# Changing a minibinder against a resolvase domain

The binder covers an exposed strand, the following loop and neighboring helices on a resolvase/invertase-type recombinase catalytic domain-containing protein from Micrococcales. The 85-residue binder pairs its third strand with that target strand.

Target: MRSQGEQLGYVRVSTSKQTTDQQHDALKAAGITRIFEDVTSGAKKNRAGLQGLLDYARAGDTITVVALDRLGRSMTHVILTIEELQERGILLRSLREGVDFSQPVGKMLAGIFAAMAEYERALIKERADAAREAARARGKQTGRPRALDRPKVEQAWSLREAGFTPSEIAVTLKVSRATVYRAFESLR

Starting design: MERILKLKGIYKGKTYELELRYDAGITNTAIAKKIAALVKKFLQSQDPNYKNDAIEISIYRIDGKLHLNVEYGEFKANQEIEEKQ

All structures here are computed, so every effect on binding is a prediction, not a measurement. Each variant changes binder residues in the working design, the best so far, and is compared with it.

## Ile59→Arg

Ile59 rests against target Glu37, and their backbones hydrogen-bond. Does predicted binding drop with arginine here?

Prediction: Yes, it drops, so Ile59 stays. No reliable pose emerges to explain why, but a nearby opposite charge is apparently not enough.

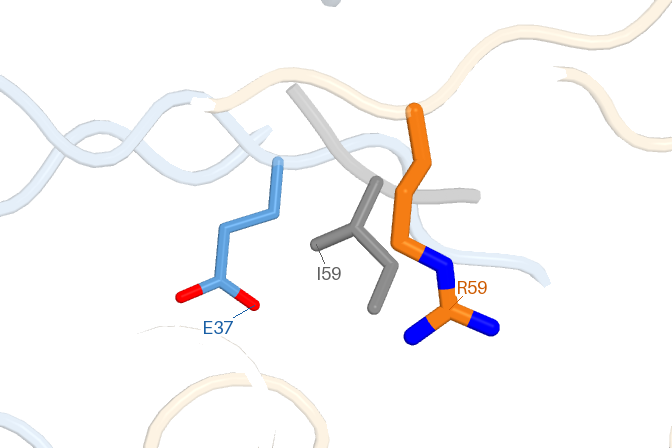
Ile59→Arg overlaid on the earlier pose beside target Glu37, with the old side chain gray, the new orange and target residues blue. In every panel, a dashed line is a polar contact in that particular model; a bond that most other predictions lack is treated as absent in the text.

## Thr29→Ile and Tyr60→Met

Thr29, in the binder's helix, hydrogen-bonds to target His24 and Glu37; strand residue Tyr60 lies against target Phe36 and Gly52. Would these changes hurt binding?

Prediction: Yes, they are predicted to hurt, and neither is kept. The pose is uncertain. Losing threonine's hydroxyl, tyrosine's ring or both could be responsible.

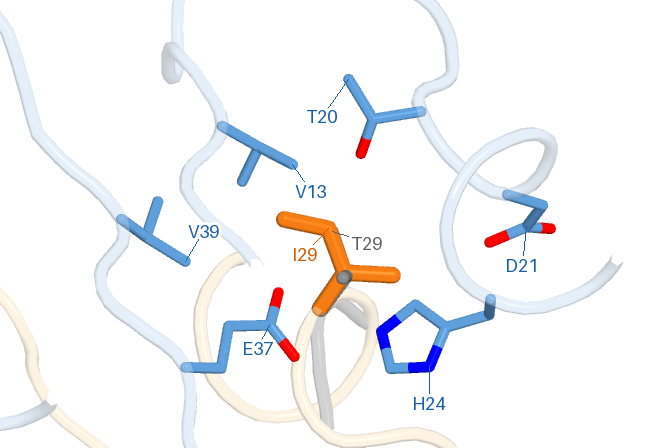
Thr29→Ile overlaid on the earlier pose near target Thr20, His24 and Glu37.

## Asn28→Arg and Thr29→Tyr

Helix residue Asn28 grazes target Ile35 and Glu37, while Thr29 bonds to target His24 and Glu37. Is this variant a stronger or weaker candidate?

Prediction: Weaker, it seems, and it is set aside. Its contacts are unresolved, though tyrosine may be too long to reproduce threonine's hydrogen bonds.

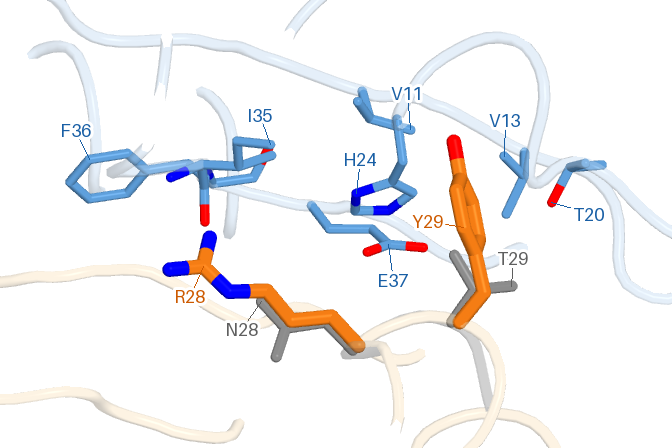
Asn28→Arg and Thr29→Tyr overlaid on the earlier pose near target His24, Ile35 and Glu37.

## Asn28→Arg and Arg61→Tyr

Asn28 only brushes the target, and Arg61's backbone hydrogen-bonds to target Arg34. Are these changes likely to strengthen binding?

Prediction: No, probably neutral, so the working design stands. The pose is unreliable, but neither original side chain appears central to the interface.

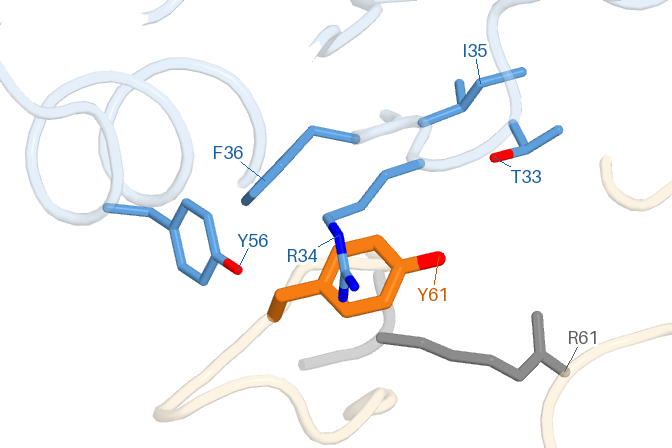
Arg61→Tyr near target Arg34, Phe36 and Tyr56.

## Ala54→Asp and Glu56→Asp

Loop residue Ala54 skims target Ser41. Glu56 touches target Thr40 and bonds to the target backbone from Asn46 to Ala48, but lies near the target's negative Asp38. Is modeled binding worse or better with two aspartates?

Prediction: Better, and both are kept. Asp54 meets target Gly42, while Asp56 touches target Lys45 and bonds to Asn46's backbone. Binder Ile55 loses its packing against target Ser41. A shorter residue 56 may ease charge repulsion, though either change could supply the gain.

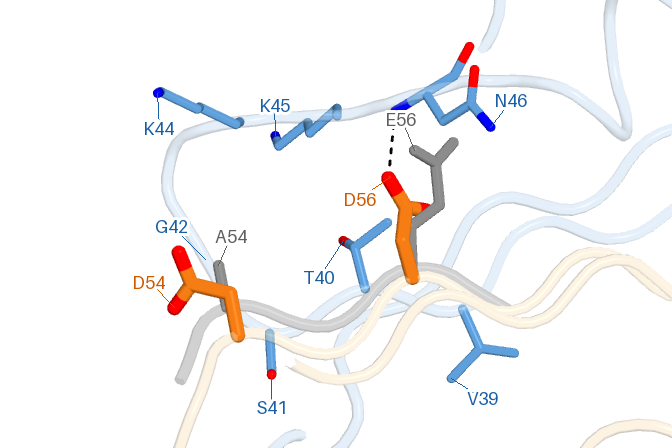
Ala54→Asp and Glu56→Asp near target Gly42, Lys45 and Asn46.

## Ile55→Tyr and Asp56→Gly

Ile55 pairs its backbone with target Ser41, and Asp56 contacts target Lys45 and Asn46. What would you expect these changes to do to binding?

Prediction: Probably strengthen it greatly; both join the working design. Tyr55 keeps the pairing and lies across target Val39, Thr40 and Ser41, while Gly56 makes little contact. Binder Asp53, Asp54 and Glu71 gain contacts with target Ser41, Ala43 and Lys44, respectively. Adding a ring and removing an acid may together seat the target loop better.

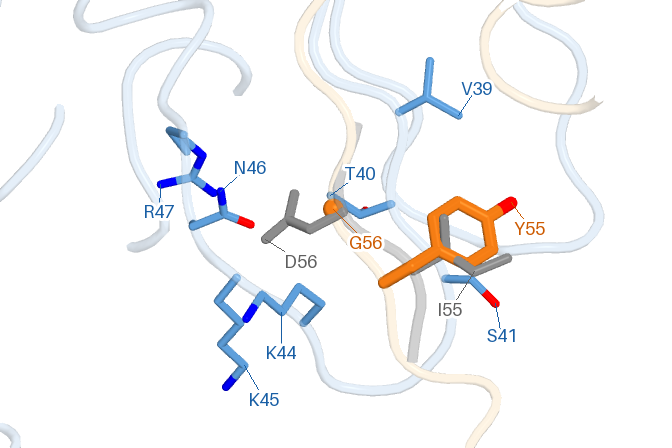
Ile55→Tyr and Asp56→Gly near target Val39, Thr40, Ser41 and Asn46.

## Tyr60→Glu

Tyr60 covers target Phe36 and Gly52. Judge the glutamate variant: does predicted binding drop?

Prediction: Yes, it drops sharply, and Tyr60 stays. No dependable pose results; a charge probably suits this nonpolar patch poorly.

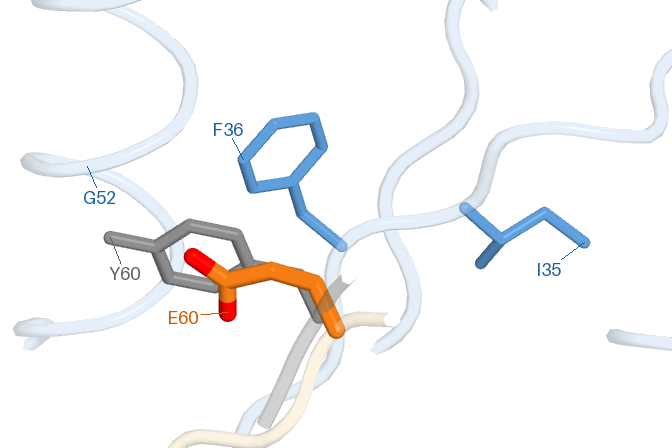
Tyr60→Glu near target Phe36 and Gly52.

## Tyr60→Thr

Would replacing that same ring over target Phe36 and Gly52 with small, uncharged threonine hurt binding?

Prediction: Yes, it is expected to hurt, so tyrosine remains. Thr60 reaches target Phe36 but not Gly52, and binder Glu71 loses its packing against target Lys44. Threonine seems too small for the patch.

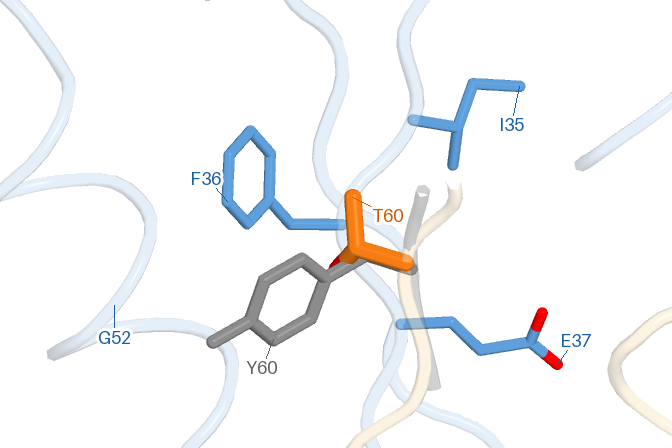
Tyr60→Thr near target Phe36, Glu37 and Gly52.

## Asp54→Leu and Glu71→Arg

Asp54 touches target Gly42 and bonds to Ala43's backbone. Glu71, on the fourth strand, forms a salt bridge with target Lys44. Is this variant a stronger or weaker candidate?

Prediction: Much weaker, it seems, and both acids stay. The pose is uncertain, but leucine's side chain cannot hydrogen-bond, and arginine could repel the lysine.

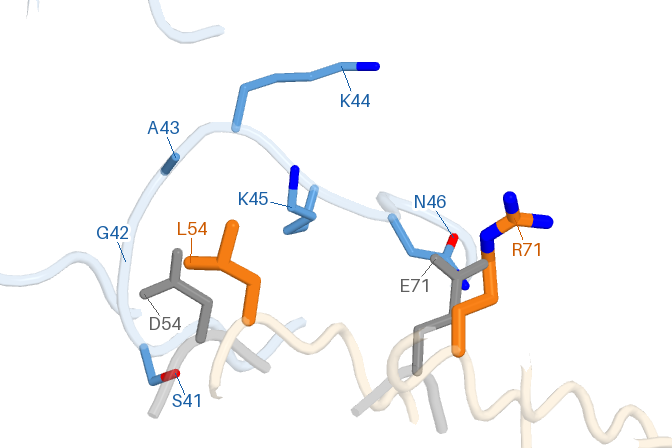
Asp54→Leu and Glu71→Arg near target Gly42, Ala43 and Lys44.

## Asp53→Tyr and Ser58→His

Asp53's backbone bonds to target Ser41. Mid-strand Ser58 touches target Ala48 and hydrogen-bonds to target Asp38 and Gly49. Are these changes likely to strengthen binding?

Prediction: No, they probably weaken it severely, and both are discarded. Without a trustworthy pose the cause is unclear, though histidine may crowd a tight space.

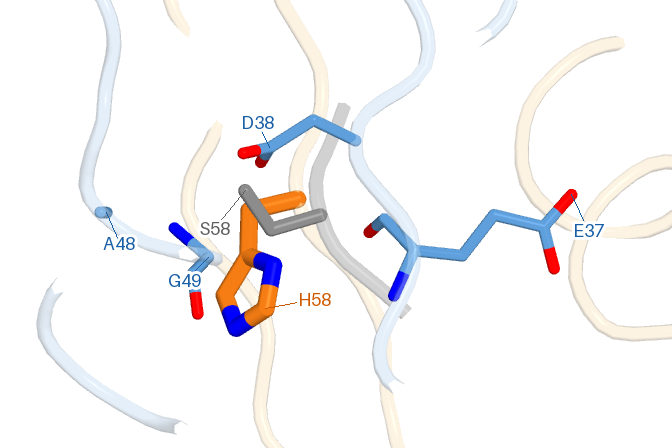
Ser58→His near target Asp38, Ala48 and Gly49.

## Ser58→Gly

Ser58's hydroxyl bonds to target Asp38 and the backbone of Gly49. Is modeled binding worse or better with glycine?

Prediction: Better, and Gly58 is carried forward. It only grazes target Glu37, Asp38, Ala48 and Gly49, so contacts do not explain the gain. Removing the side chain perhaps lets the strands settle together.

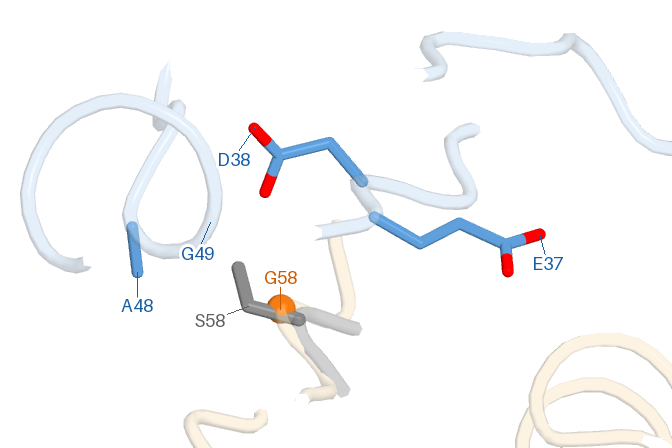
Ser58→Gly near target Glu37, Asp38, Ala48 and Gly49.

## Ala32→Met and Gly58→Tyr

Helix residue Ala32 rests on target Val39, and Gly58 faces target Asp38 and Ala48. What effect on binding would you expect, if any?

Prediction: Probably a large loss, so neither is kept. The variant cannot be placed reliably; either larger side chain might hold the proteins apart.

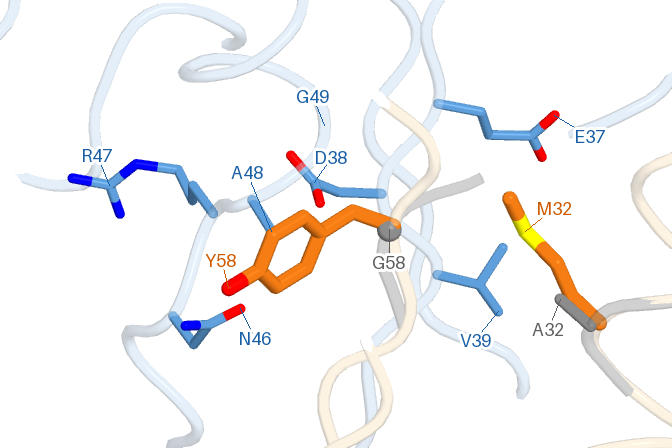
Ala32→Met and Gly58→Tyr overlaid on the earlier pose near target Asp38, Val39 and Ala48.

## Ile59→Leu and Ile62→Lys

Ile59 pairs with target Glu37, and Ile62 nestles against target Phe36 and Tyr56. Judge this variant: does predicted binding drop?

Prediction: Yes, steeply, and both isoleucines stay. Leu59 preserves its contacts, but Lys62 loses target Phe36. Binder Tyr60 also loses packing against target Gly49 and Gly52, as does Glu71 against target Lys44. Charge at the aromatic patch is the likelier cause, though it is not tested alone.

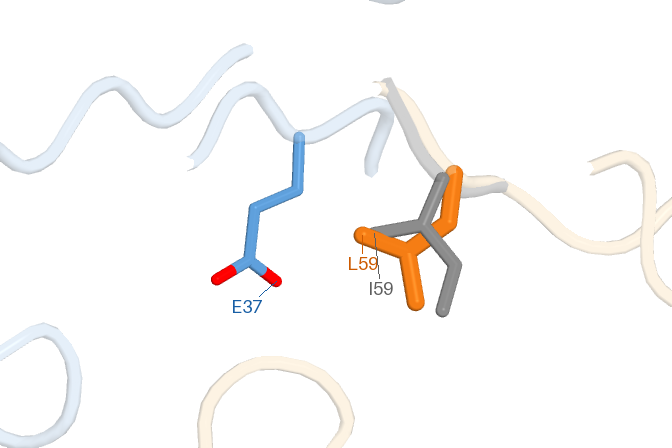
Ile59→Leu beside target Glu37.

## Ile59→Tyr and Arg61→Tyr

These residues bond through their backbones to target Glu37 and Arg34, respectively, and Ile59 also leans on Glu37. Would two tyrosines hurt binding?

Prediction: Yes, they are predicted to hurt, and are dropped. The backbone bonds survive, but Tyr59 loses the packing. That may be the cost, since Arg61→Tyr also appears in a neutral variant.

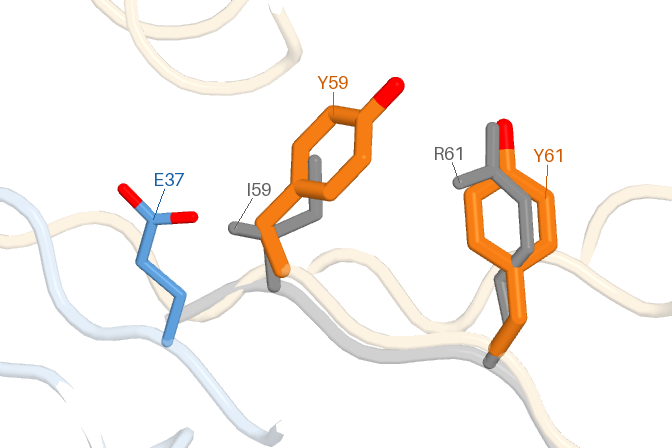
Ile59→Tyr and Arg61→Tyr with target Glu37.

## Glu71→Asp

Glu71 forms a salt bridge with target Lys44. Would a shorter acid make a stronger or weaker candidate?

Prediction: Neither; it seems equivalent, and Glu71 stays. Asp71 retains the packing and salt bridge, suggesting that charge matters more than length.

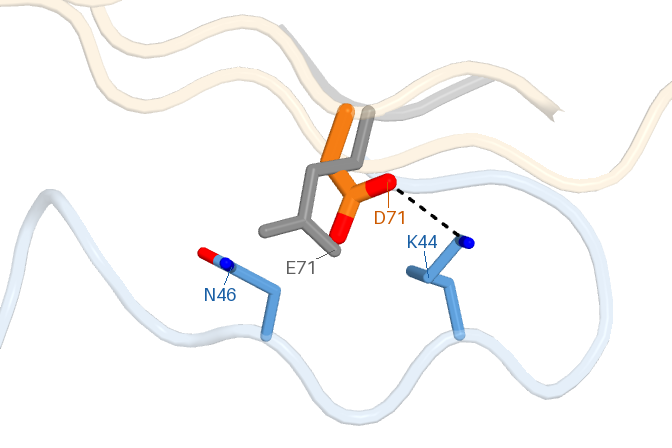
Glu71→Asp near target Lys44 and Asn46.

## Tyr55→His

Tyr55 spans target Val39 to Ser41 and hydrogen-bonds to target Thr15. Is histidine likely to strengthen binding?

Prediction: No, probably neutral, so Tyr55 remains. His55 keeps the bonds to target Thr15 and Ser41, and packs against Thr15 instead of Val39 and Thr40. Binder Lys33 gains a bond to target Lys17's backbone, while Asp53 loses its bond to target Ser41. These shifts may cancel.

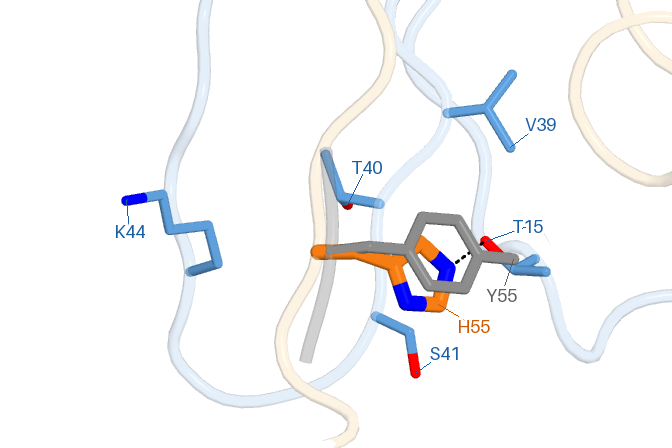
Tyr55→His near target Thr15, Val39, Thr40 and Ser41.

## What this target wants from a binder

The best design overall carries Ala54→Asp, Ile55→Tyr, Glu56→Gly and Ser58→Gly. Its interface is modeled confidently, and it is predicted to bind far better than the start.

Final design: MERILKLKGIYKGKTYELELRYDAGITNTAIAKKIAALVKKFLQSQDPNYKNDDYGIGIYRIDGKLHLNVEYGEFKANQEIEEKQ

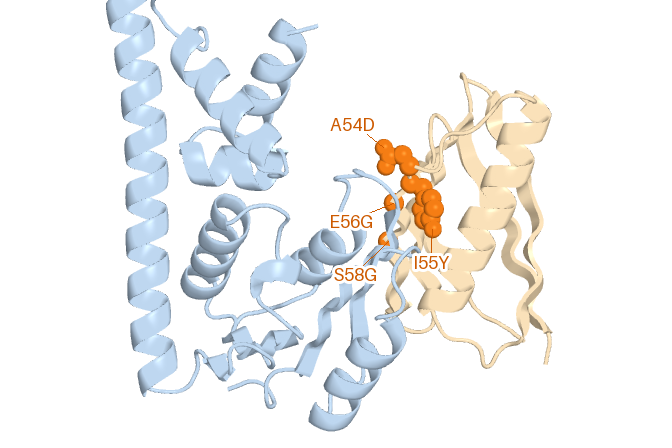
The final complex, with the target pale blue, the binder pale orange and side chains differing from the start as orange spheres.

The predictions favor a strand whose residues 55, 57 and 59 pair with the backbone of target Ser41, Val39 and Glu37. Along it they favor tyrosine or histidine at 55, isoleucine at 59, and glycine at 58 and possibly 56, where it is only introduced alongside Tyr55. Binder Tyr60 and Ile62 supply nonpolar cover around target Phe36.

Around the strand, the favored designs keep Thr29 bonded to target His24 and Glu37, small Ala32 against target Val39, Asp54 at the target loop, and an acid at 71 facing target Lys44. Support for these comes mostly from paired changes.

The predictions argue against bulk at binder positions 29, 32 and 58, charge at 60 or 62, and a positive residue at 71, although among these only charge at 60 is tested alone.